An arginine on a strand of the target offers a binder two kinds of chemistry: a charged tip to pair with and a long stem to pack against. The target is the molybdopterin synthase sulfur carrier subunit from Desulfobacula, and the binder is a nanobody. All structures and outcomes here are computed, not measured.

Target sequence: MEITIRLTKSLARLNHDQKDTVRSLSDGCDLAKLIELLDQDMSGIKKTLINHNGDINDSINIYVNGENVRYLQGTGTTLSDGDHIGIIPAAAAG

Starting nanobody: EVQLQASGGGFVQPGGSLRLSCAASGYTYFLYAVGWFRQAPGKEREFVSAINLRGGPRTYYADSVKGRFTISRDNSKNTVYLQMNSLRAEDTATYYCAPLEGFSEGDIEADEDYWGQGTQVTVSS

Numbering runs sequentially along each chain, without an antibody scheme. The arginine is the target's R6, which shares the site with Y63, H84 and I88 on strands and K19, N65 and G66 in loops. The starting nanobody is the first working design.

Once D113->E is made in CDR3, the binder is predicted to grip about as tightly as the working design does. The longer acid keeps its packing and backbone hydrogen bond at the target's K9, but loses the bond to T8 and the salt bridge to K19. Those links seem dispensable, and the working design stays.

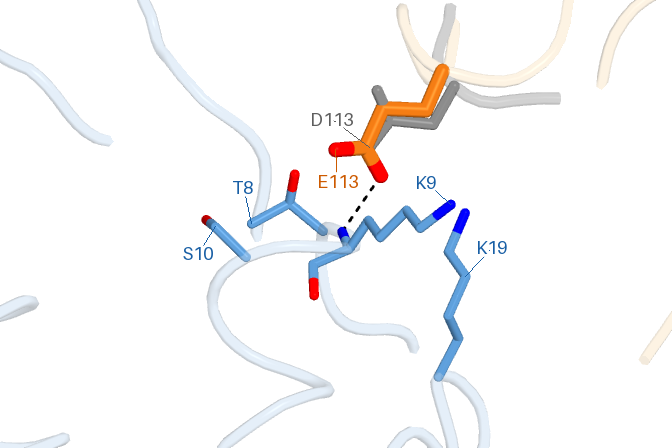
D113->E near the target's T8, K9 and K19, with the old side chain gray, the new one orange and target residues blue. In every panel, a dashed line is a polar contact in that particular model; some don't hold up in repeat predictions, and the text doesn't count them.

Pairing Y27->D in CDR1 with R54->G in CDR2 gives a far worse predicted binder. Y27 only grazes the target's D20, whereas R54 hydrogen-bonds to T4 and packs against H84. Glycine has no side chain for either job, but the variant cannot be placed reliably and the blame cannot be divided.

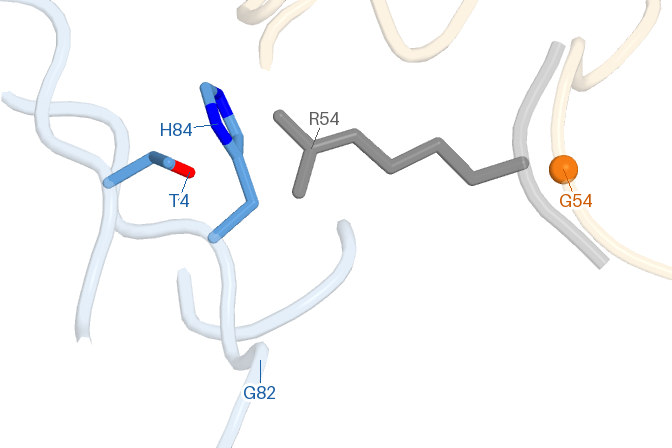
R54->G near the target's T4, G82 and H84, with the variant overlaid on the earlier pose.

Carrying G102->L in CDR3, the binder is probably much weaker. Glycine just brushes the target's Y63 and G66, and with leucine no dependable pose emerges. The loop may need glycine's small size or backbone freedom here.

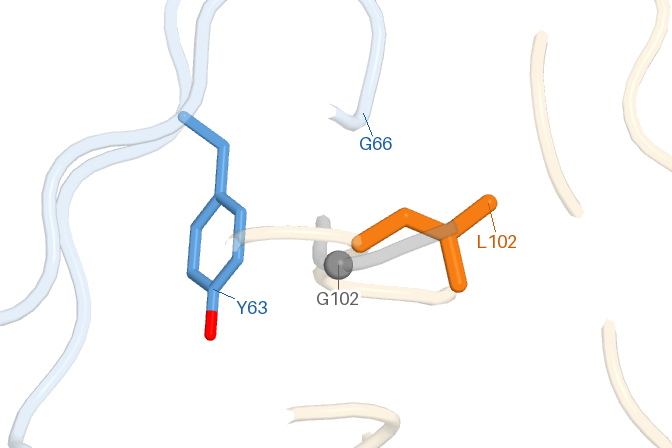
G102->L near the target's Y63 and G66, with the variant overlaid on the earlier pose.

One would expect D111->E, in CDR3, to bind more weakly than the working design. Aspartate forms salt bridges with the target's R6 and K19. Glutamate keeps the charge yet leaves the pose uncertain, suggesting that reach matters too.

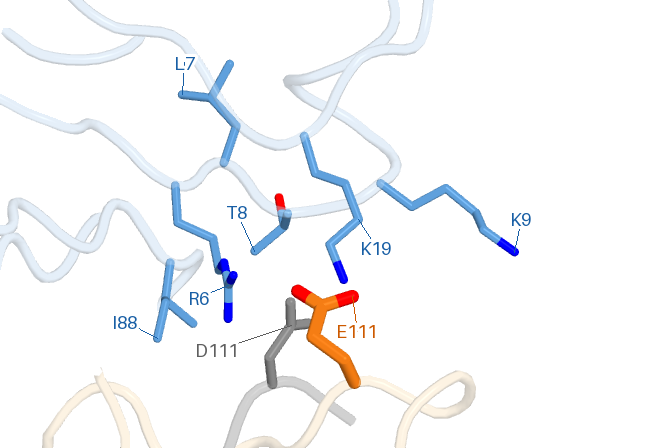
D111->E among the target's R6, K9, K19 and I88.

With Y27->R and D111->M, the modelled binder appears to hold far less tightly, and its placement is unclear. Y27 has little contact to lose, but neutral methionine cannot replace the salt bridges to the target's R6 and K19. That is a plausible cause, though not an isolated one.

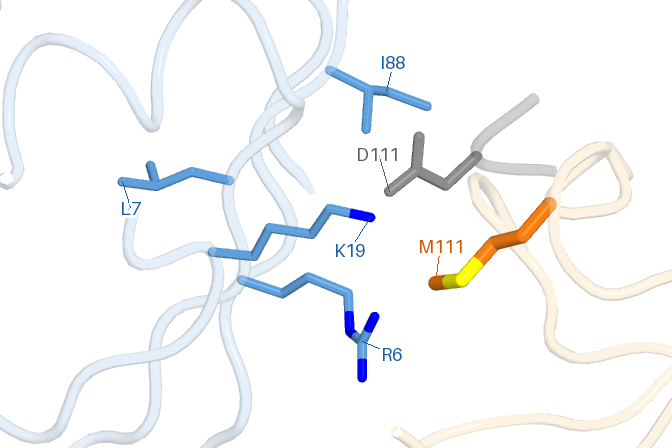
D111->M near the target's R6, K19 and I88.

Once Y32->T is made in CDR1, the predicted grip is far looser. Tyrosine packs against the target's N65 and H84 and hydrogen-bonds to the N65 backbone. Threonine keeps a hydroxyl but presumably lacks the reach and flat surface, and no convincing pose remains.

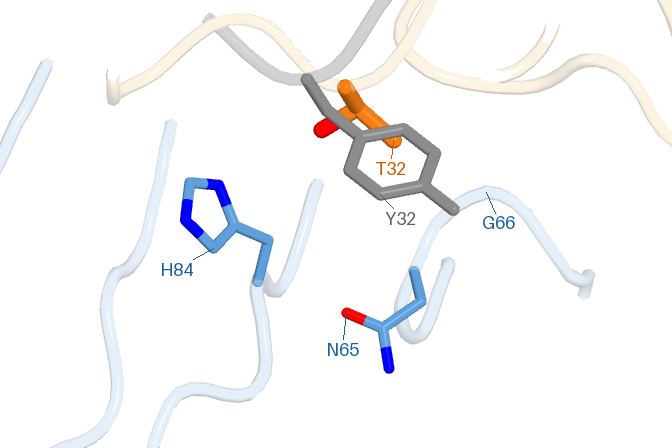
Y32->T beside the target's N65, G66 and H84.

Combining R54->Y with Y114->S in CDR3 yields a much worse binder in the prediction. The pair replaces the arginine touching the target's T4 and H84 and removes the ring lying against K19. Without a trustworthy pose, either change could be responsible.

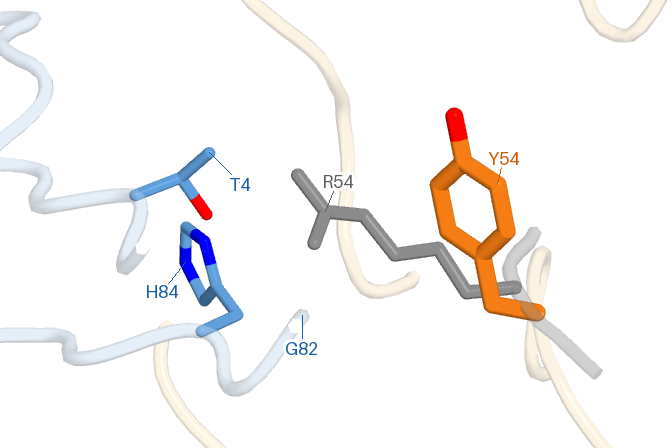
R54->Y near the target's T4, G82 and H84, with the variant overlaid on the earlier pose.

Carrying F30->L in CDR1 and G102->Y, the binder is expected to be far weaker, with no settled position. F30 spreads its ring over the target's T4, D20, T21 and V22. Leucine offers less surface, although bulk at the binder's position 102 could explain the result by itself.

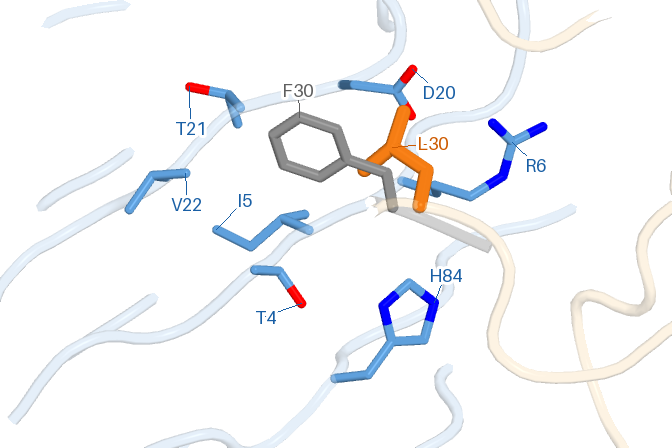
F30->L near the target's T4, D20, T21 and V22, with the variant overlaid on the earlier pose.

One would expect R54->E to bind much more weakly. This lone substitution shortens the side chain and reverses the charge facing the target's T4 and H84, leaving the pose in doubt. Arginine's length and hydrogen-bond donors probably matter.

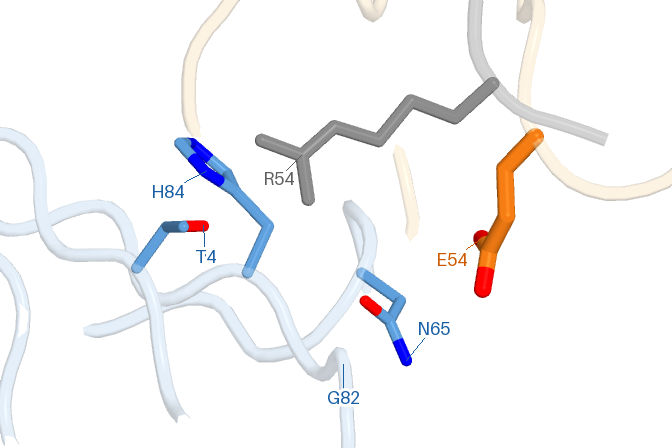
R54->E near the target's T4, N65 and H84, with the variant overlaid on the earlier pose.

With Y32->N and E101->D in CDR3, predicted binding is less tight. E101 pairs with the target's R6, hydrogen-bonds to H84 and packs against R6, G86 and I88. Both replacements are smaller and may fall short of their partners, but no reliable pose shows this.

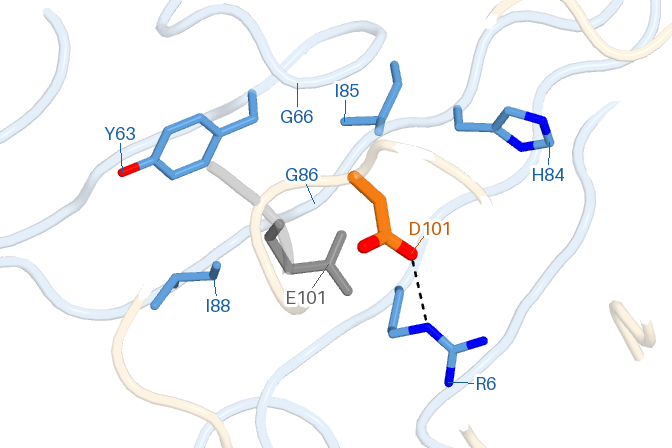
E101->D near the target's R6, H84, G86 and I88.

Once Y32->L and S104->W in CDR3 are made, the binder is predicted to grip far more loosely, and it docks inconclusively. Leucine cannot hydrogen-bond to the target's N65 as tyrosine does, while tryptophan adds bulk where serine skims G66 and E67. Either could be costly. The starting nanobody remains the working design.

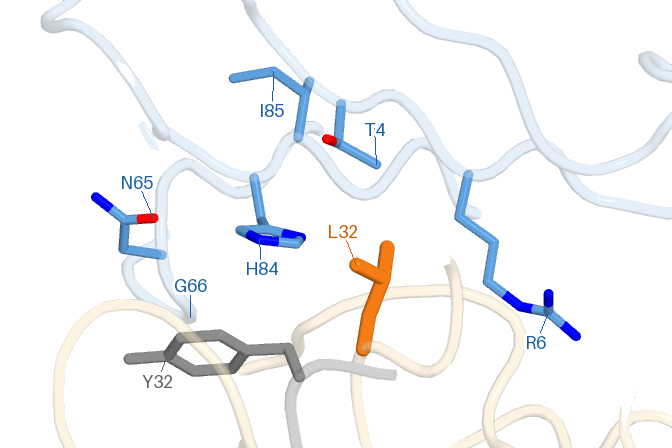
Y32->L near the target's N65, G66 and H84.

The E101->F variant is a better predicted binder. It gives up the salt bridge to the target's R6 and the hydrogen bond to H84, keeps the packing on R6, G86 and I88, and reaches L7, T8 and Y63 as well. This patch apparently rewards broad nonpolar coverage more than charge.

Elsewhere, binder F30 gains a backbone hydrogen bond to the target's H84 but leaves V22, Y114 bonds to R6, E109 packs against I88, and D107 loses its bond to Y63. This variant becomes the working design.

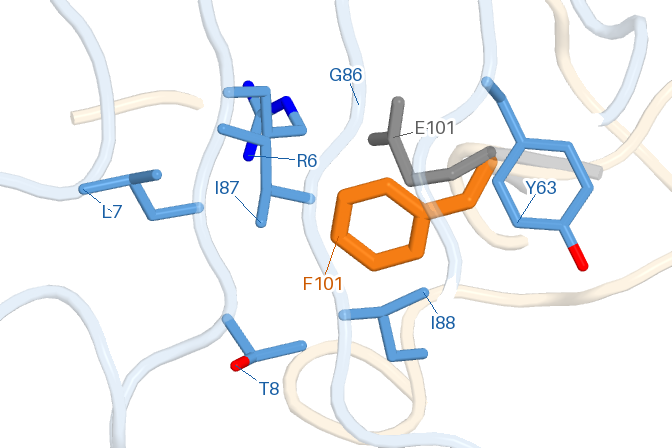
E101->F among the target's R6, L7, T8, Y63, G86 and I88.

Carrying F30->V and F103->T in CDR3, the binder is probably weaker than the new working design. Threonine retains the backbone pairing with the target's G66 and adds contact there. Valine, however, loses the packing on T4, D20 and T21 and scarcely reaches H84, while binder Y32 and R54 lose their bonds to N65 and T4. The losses seem to outweigh the gains, and neither substitution is kept.

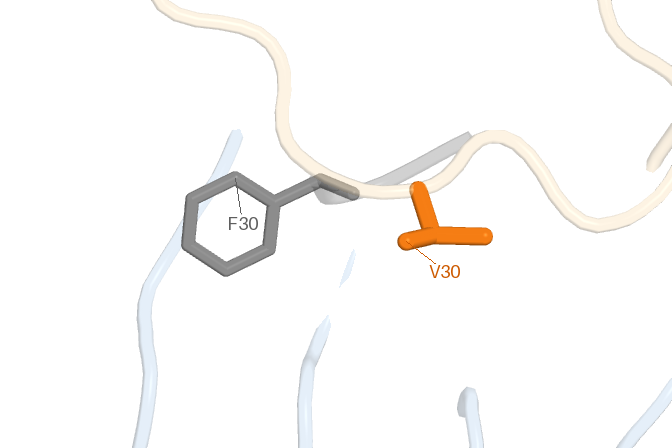
F30->V, with the old binder overlaid on the new pose and no target residue close enough to draw.

One would expect S104->L to bind more weakly. Leucine packs against the target's G66 and E67, which serine hardly touches, but packing is lost between binder Y29 and T4, R54 and H84, and F101 and L7. Extra bulk here may shift the binder away from better contacts, and serine stays.

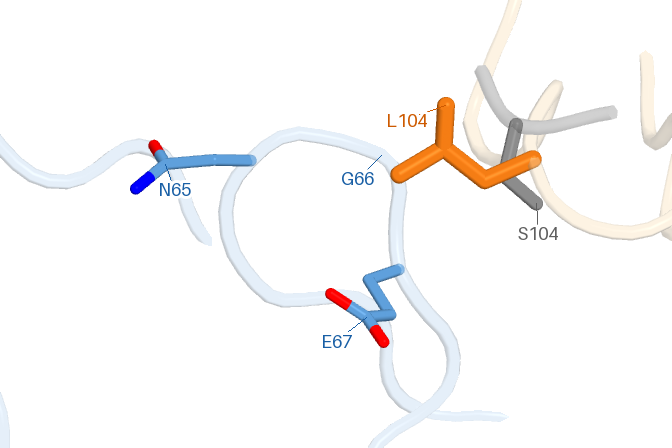
S104->L beside the target's N65, G66 and E67.

With Y32->K and R54->L, the modelled binder appears to hold much less tightly. Lysine finds no lasting partner in place of the target's N65 and H84. Leucine settles against N65, giving up arginine's hydrogen bonds to T4 and the G82 backbone and its packing on H84. Binder F30 also slips off T4 and T21, and the pair is discarded.

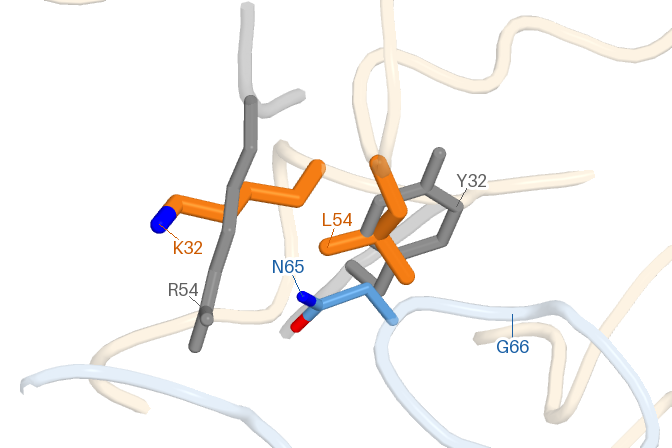
R54->L and Y32->K near the target's N65 and G66, with the old binder overlaid on the new pose.

Once D107->E and E109->R are made in CDR3, the predicted grip is tighter. D107 lies at the fringe of the target's Y63 and N68, whereas the longer glutamate hydrogen-bonds to both and packs against Y63. Position 109 trades packing on I88 for Y63, and binder F30 regains V22. Added reach may explain the gain, though the substitutions are not separated. Both enter the working design.

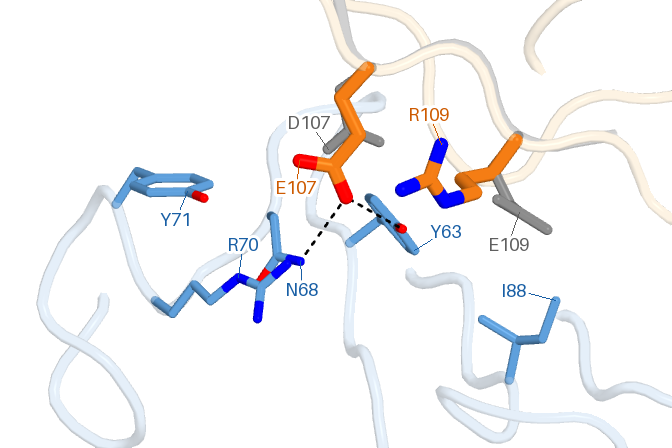
D107->E and E109->R near the target's Y63, N68, Y71 and I88.

Joining Y32->W to D111->P gives a far worse predicted binder with no credible pose. Tryptophan is aromatic but lacks tyrosine's hydroxyl for the target's N65 backbone. Proline removes the charge facing R6 and K19 and constrains the loop. Either could do the damage, and neither is retained.

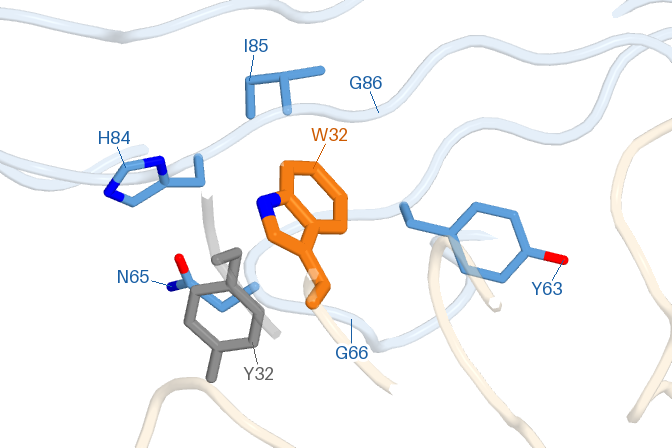
Y32->W near the target's Y63, N65, G66 and H84.

Carrying Y29->G in CDR1 and Y114->D, the binder is probably stronger. Glycine surrenders a hydrogen bond to the target's E2 and most of the contact with T4. Aspartate replaces tyrosine's bond to R6 and packing on K19 with salt bridges to both. Binder L31 now packs against R6 and R109 bonds to the P89 backbone, while F30 leaves T21. Charge pairing is an attractive explanation, but glycine may contribute too. Both substitutions are carried forward.

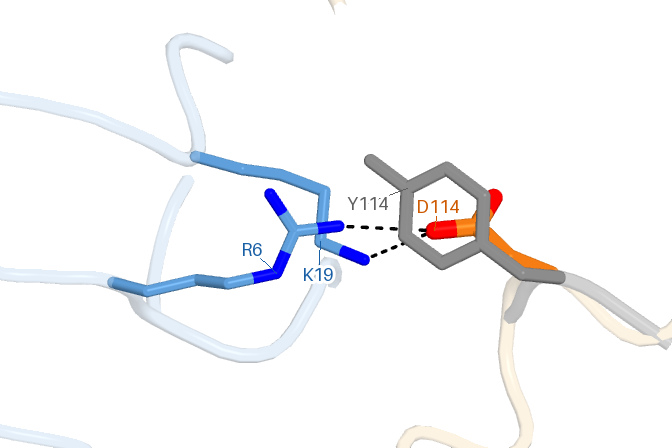
Y114->D beside the target's R6 and K19.

The best design overall combines Y29->G, E101->F, D107->E, E109->R and Y114->D. It is predicted to bind far better than the starting nanobody, with a confidently modelled interface.

Final nanobody: EVQLQASGGGFVQPGGSLRLSCAASGYTGFLYAVGWFRQAPGKEREFVSAINLRGGPRTYYADSVKGRFTISRDNSKNTVYLQMNSLRAEDTATYYCAPLFGFSEGEIRADEDDWGQGTQVTVSS

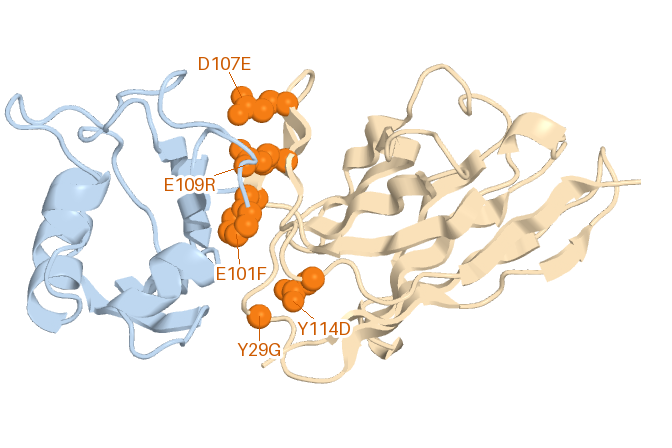
The final complex, with the target pale blue, the binder pale orange and side chains that differ from the start shown as orange spheres.

The predictions favor a binder that uses both aspects of the target's R6. Phenylalanine at binder position 101 packs against it and covers the patch extending to Y63 and I88, while aspartates at 111 and 114 pair with R6 and K19. Position 113 accepts either acid. Long polar side chains, glutamate at 107 and arginine at 109, suit the region around the target's Y63, N68 and P89, and the backbone at 103 pairs with G66.

Around the target's H84, the predictions favor keeping binder F30, Y32 and R54, which supply packing and hydrogen bonds together. They disfavor replacing Y32 or R54, adding bulk at 102 or 104, and lengthening or neutralizing D111, although several of these warnings rest partly on paired substitutions and uncertain poses.